The target was a bacterial VapC family toxin from a type II toxin-antitoxin system.

Target sequence: MKPSKSVSSVLDASAILAYLGRESGFERVQAALRAGAAVSTVNLSEAMGKVVEAGFDPVQIASRLTALGLIPHDFTQADALTVAQLRLQTRSLGLALGDRACMALGRRLGLPVLTADRIWQRGSFGVRVVLIR

Starting nanobody, numbered sequentially along its chain: QVQLQESGGGLVQAGGSLRLSCAASGRTSLILILGWFRQAPGTEREFVAAINLLLNKRYYADSVKGRFTISIDKAKNTVYLQMNSLKPEDTAVYYCAAMDRFAETGEYQYWGQGTQVTVSS

All structures and binding effects here were predicted rather than measured, and they may be mistaken.

With aspartate in place of Glu104 and tryptophan in place of Thr105, both in the nanobody's CDR3, the predicted interaction was severely undermined. The backbone of Glu104 had hydrogen-bonded to target Gln30, while Thr105 had grazed target Phe26. The mutant could not be placed reliably on the toxin, so neither edit could be singled out. The starting design remained the parent.

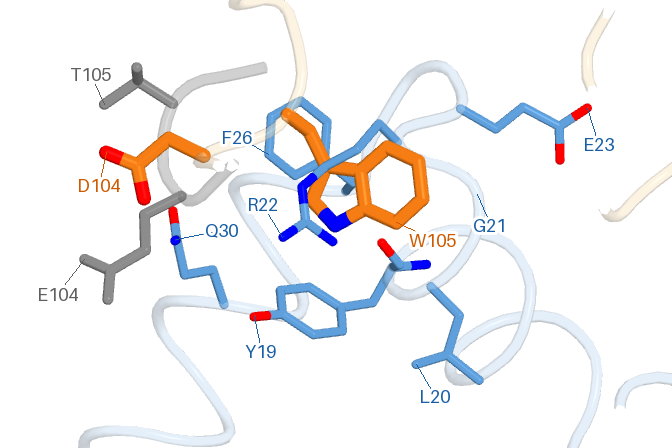
Asp104 and Trp105, laid onto the parent's pose near target Arg22, Phe26 and Gln30, with old side chains gray, new ones orange and target residues blue. The close-ups each come from a single predicted structure, whose polar contacts are dashed; only those that persist from model to model count as bonds in the text.

Modeling of tryptophan in place of Tyr59, in CDR2, put the mutant below the parent. The tyrosine had brushed target Glu23, whereas the larger ring found no lasting partner. Framework Lys74 gained a hydrogen bond to the backbone of target Ala54, so the contacts hardly explained the decline. The edit was dropped.

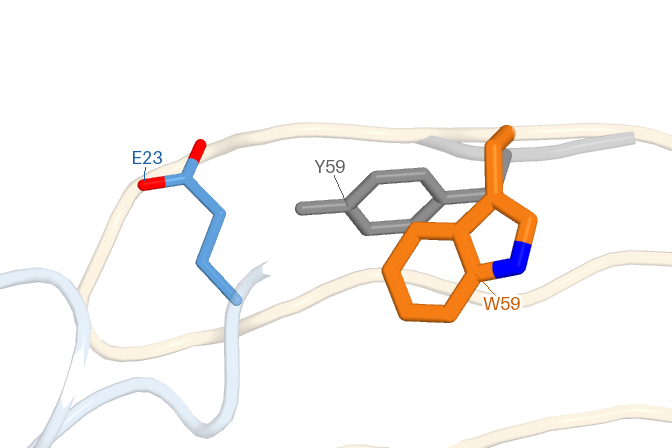
Tryptophan in place of Tyr59, beside target Glu23.

Asparagine in place of Gly106, compared with the parent, was predicted to enhance affinity. This CDR3 glycine had only skimmed target Arg22 and Phe26, and the asparagine packed against Phe26. Nanobody Leu53 also reached target Phe56, and Glu104 added hydrogen bonds to target Tyr19 and Gln30, so the benefit may have been spread across the interface. This mutant became the parent.

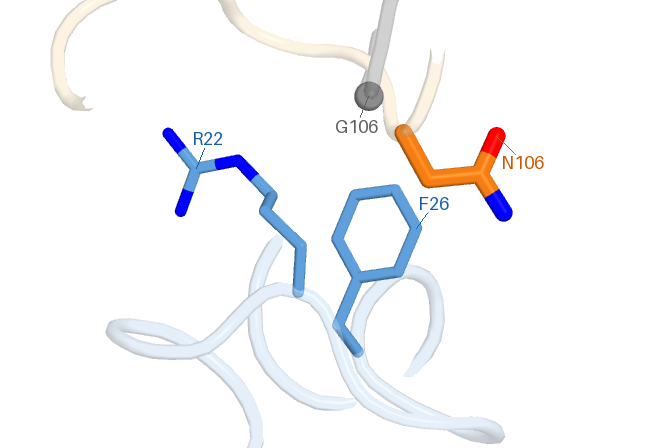
Asparagine in place of Gly106, with target Arg22 and Phe26.

In the mutant with threonine in place of Arg58 and methionine in place of Arg101, predicted recognition of the target was improved. Position 58, in CDR2, made no stable contact either way. In CDR3, Arg101 had leaned on target Phe56 and hydrogen-bonded to Gln60 and, through backbone, Arg22. Methionine instead nestled against target Leu20, Phe56 and Ile61, a greasy patch that plausibly suited an uncharged chain.

Nearby, nanobody Leu30, Leu54 and Phe102 gained packing, while Leu55 and Glu104 lost some contacts. The edits' separate contributions were unknown, and both were carried forward in the new parent.

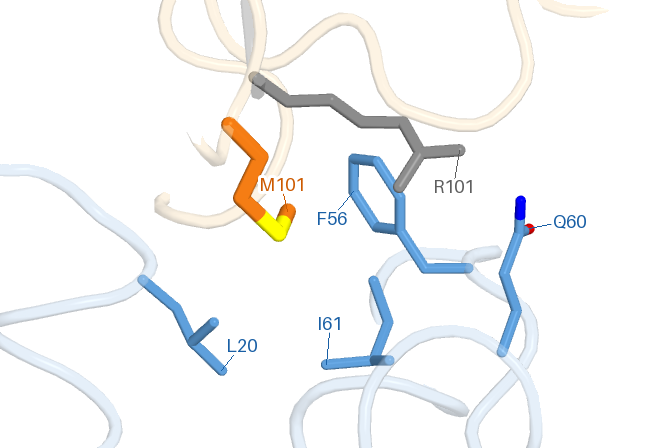
Methionine in place of Arg101, among target Leu20, Phe56, Gln60 and Ile61.

Modeling suggested that, with glutamate in place of Met101, the binder lost much of its affinity. Of methionine's three target partners, only Phe56 remained, and nanobody Leu30, Leu32 and Leu53 each lost a contact, though a few others formed. A carboxylate is costly to strip of water, and this nonpolar patch probably offered little in return. Methionine stayed.

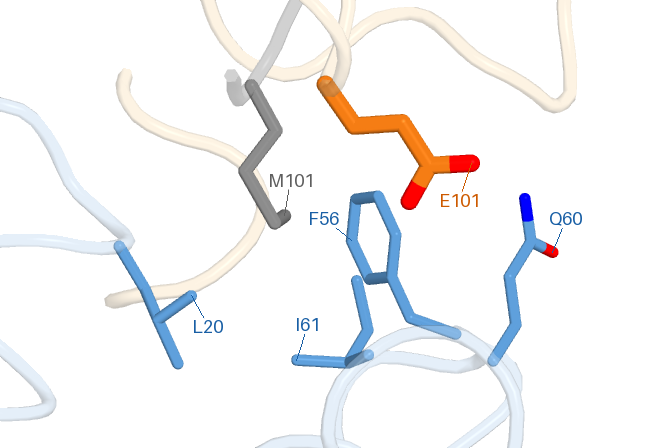
Glutamate in place of Met101, near target Leu20, Phe56, Gln60 and Ile61.

With threonine in place of Leu30 and tyrosine in place of Leu32, both in CDR1, computed binding was far worse. Leu30 had rested on target Gln60, but the shorter threonine only grazed that region. Leu32 had covered target Leu20, Gly21 and Arg22, and tyrosine traded Leu20 for Phe56. Either change in fit could have been responsible, and neither was kept.

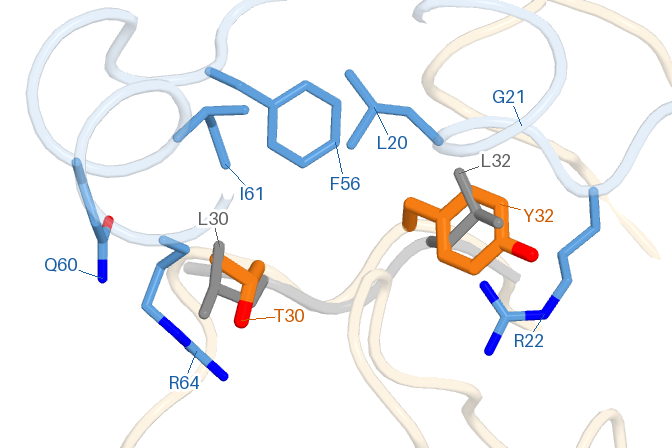
Thr30 and Tyr32 replacing leucines, near target Leu20, Gly21, Arg22, Phe56 and Gln60.

With leucine in place of Glu104, the predicted interaction was essentially undisturbed. In this parent, the glutamate made only glancing contact with target Arg22 and Gln30, and leucine still grazed Arg22. The charge apparently contributed little, and the parent stood.

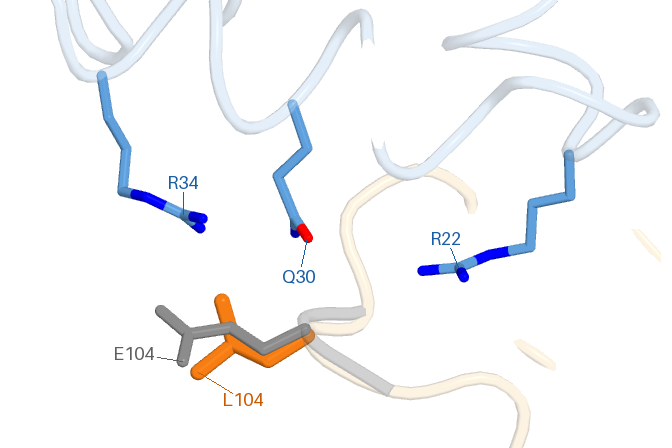
Leucine in place of Glu104, near target Arg22, Gln30 and Arg34.

The prediction for tryptophan in place of Leu32 put it far below the parent. The indole packed on target Leu20, Phe56 and Ile61 and hydrogen-bonded to the Leu20 backbone, but gave up leucine's hold on Gly21 and Arg22. Meanwhile, nanobody Met101 lost Phe56 and Ile61, and Leu54 lost Phe56. The big ring seemed to win its contacts by displacing its neighbors, and it was set aside.

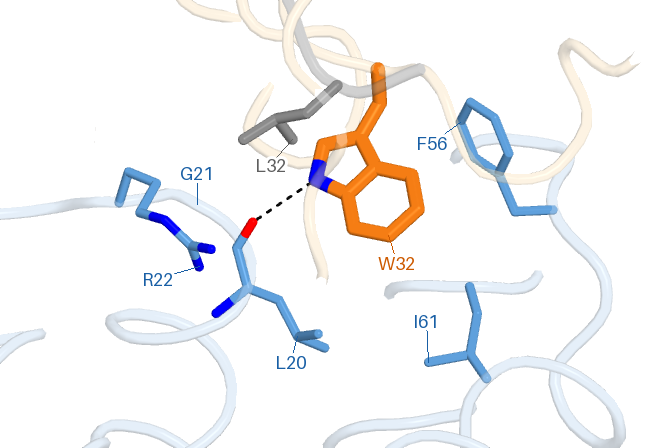
Tryptophan in place of Leu32, with target Leu20, Gly21, Arg22, Phe56 and Ile61.

Alanine in place of Glu104, compared with the parent, was predicted to roughly preserve affinity. The glutamate's faint contacts with target Arg22 and Gln30 disappeared at no evident cost, suggesting that this side chain bore little load. The parent was unchanged.

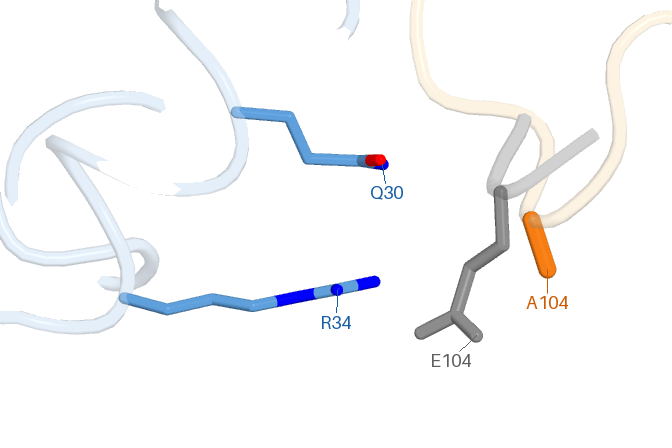
Alanine in place of Glu104, near target Gln30 and Arg34.

In the mutant with glycine in place of Asn106, modeled recognition was about equal to the parent's. Asparagine's packing on target Phe26, and the hydrogen bond it by then made to Arg22, faded to light touches, while the backbone of nanobody Glu104 regained target Gln30. Asparagine's earlier advantage may therefore have depended on its surroundings before the edits at 58 and 101. It was nevertheless retained.

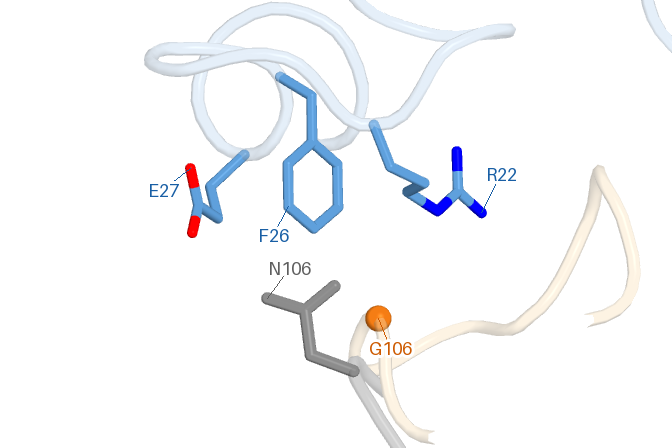
Glycine in place of Asn106, near target Arg22, Phe26 and Glu27.

Modeling suggested that, with aspartate in place of Asn106, the binder largely retained its affinity. A salt bridge to target Arg22 replaced the hydrogen bond, and the packing on Phe26 was lost. This could have been an even trade, although the glycine mutant implied that little hinged on this position. The parent stood again.

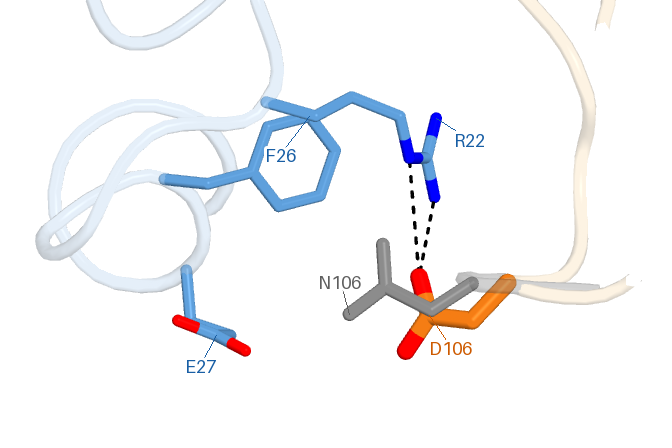
Aspartate in place of Asn106, with target Arg22, Phe26 and Glu27.

With aspartate in place of Leu32, predicted binding was much worse. The short, charged side chain abandoned target Leu20, Gly21 and Arg22 and packed only on Phe56, while nanobody Asn106 lost its hydrogen bond to target Arg22. Together with the tryptophan mutant, this suggested a site needing a medium-sized hydrophobic residue. Leucine stayed.

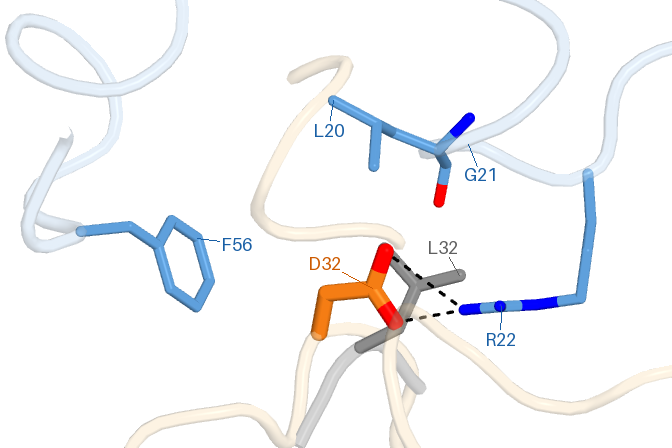
Aspartate in place of Leu32, near target Leu20, Gly21, Arg22 and Phe56.

With isoleucine in place of Glu104, the computed interaction was virtually unchanged. Isoleucine just brushed target Arg22 and lost glutamate's slight contact with Gln30. Like leucine and alanine, it apparently found little to grip at this edge of the interface, and it was not adopted.

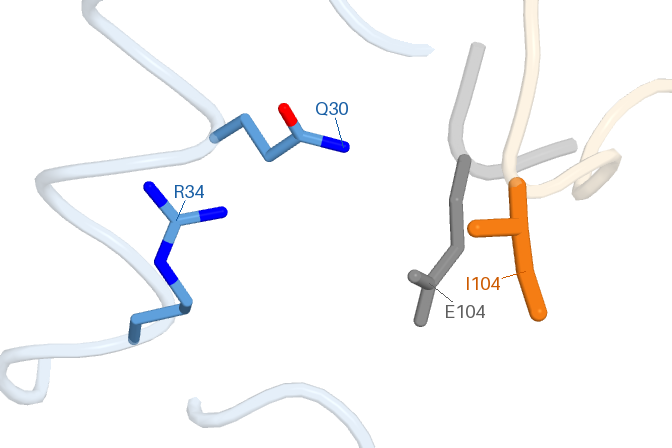
Isoleucine in place of Glu104, near target Gln30 and Arg34.

Modeling of glutamate in place of Leu30 together with tyrosine in place of Asn52 put the mutant below the parent. Glutamate kept leucine's packing on target Gln60, hydrogen-bonded to it, and added packing and a salt bridge with Arg64. In CDR2, however, tyrosine lost asparagine's hydrogen bond to the backbone of target Gly21, and nanobody Leu55 came away from target Gly21 and Glu23. Those losses may have outweighed the gains, but neither edit was tested alone. Both were discarded.

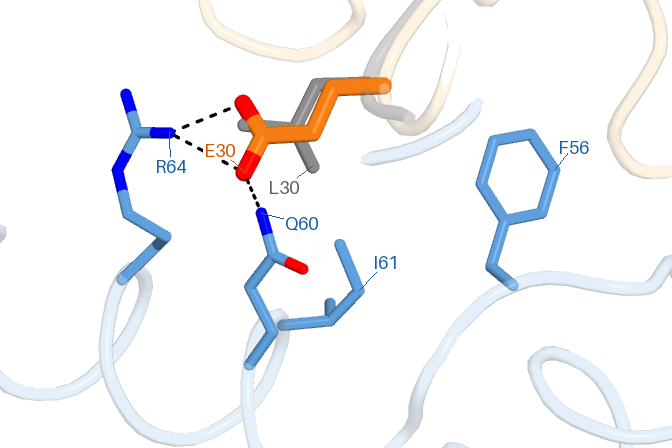
Glutamate in place of Leu30, with target Phe56, Gln60, Ile61 and Arg64.

Serine in place of Asp100, compared with the parent, was predicted to leave affinity about the same. This CDR3 aspartate had scarcely reached target Arg22, and serine made no persistent contact, so there was presumably little to lose. The parent was kept.

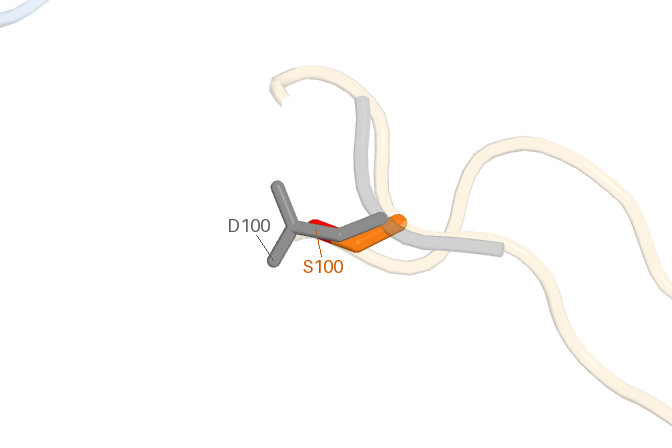
Serine in place of Asp100, with no target residue close enough to be drawn.

In the mutant with phenylalanine in place of Met101, predicted recognition was poorer than in the parent. The ring packed on the same target residues, Leu20, Phe56 and Ile61, so the contacts did not explain the difference. Perhaps flexible methionine followed that surface better than a rigid ring could. The edit was not kept.

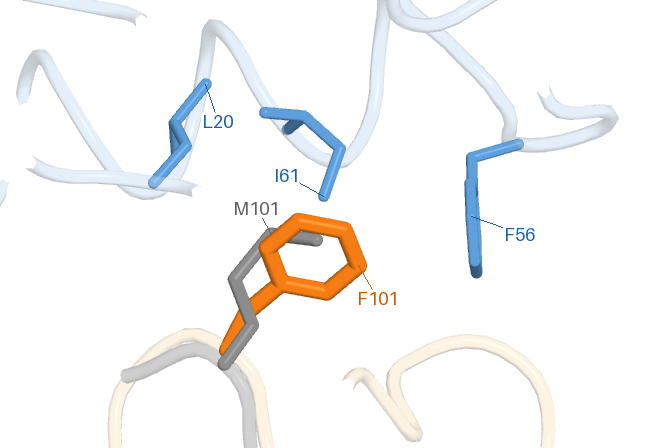
Phenylalanine in place of Met101, against target Leu20, Phe56 and Ile61.

The best design overall thus carried threonine in place of Arg58, methionine in place of Arg101 and asparagine in place of Gly106. It was predicted to bind far better than the starting nanobody, with a confidently modeled interface.

Final sequence: QVQLQESGGGLVQAGGSLRLSCAASGRTSLILILGWFRQAPGTEREFVAAINLLLNKTYYADSVKGRFTISIDKAKNTVYLQMNSLKPEDTAVYYCAAMDMFAETNEYQYWGQGTQVTVSS

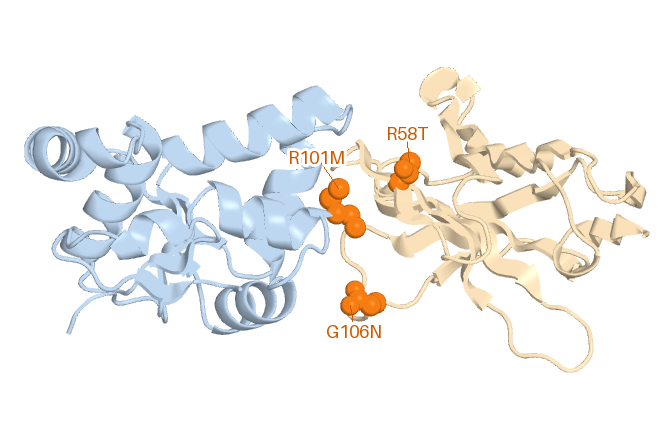
The whole final complex, with the target pale blue, the binder pale orange and side chains differing from the start as orange spheres.

What the predictions favored against this toxin was well-fitted hydrophobic coverage of target Leu20, Phe56 and Ile61, bordered by hydrogen bonds to Gly21 and Arg22. On the nanobody, that meant flexible methionine at 101 and leucine at 32. The modeled interface also rested on Leu30, Leu53, Leu54, Leu55, Met99 and Phe102 for packing, on Asn52 for the target's Gly21 backbone, and on the backbones of Ala103 and Thr105 for target Arg22. Of these supporting residues, none was varied alone.

Nanobody positions 100, 104 and 106 tolerated the single edits tried on the final parent, without gain. The predictions disfavored acidic side chains or bulky rings at 32 and 101, tryptophan at 59, and, less certainly, tyrosine at 52 and the pairing of aspartate at 104 with tryptophan at 105.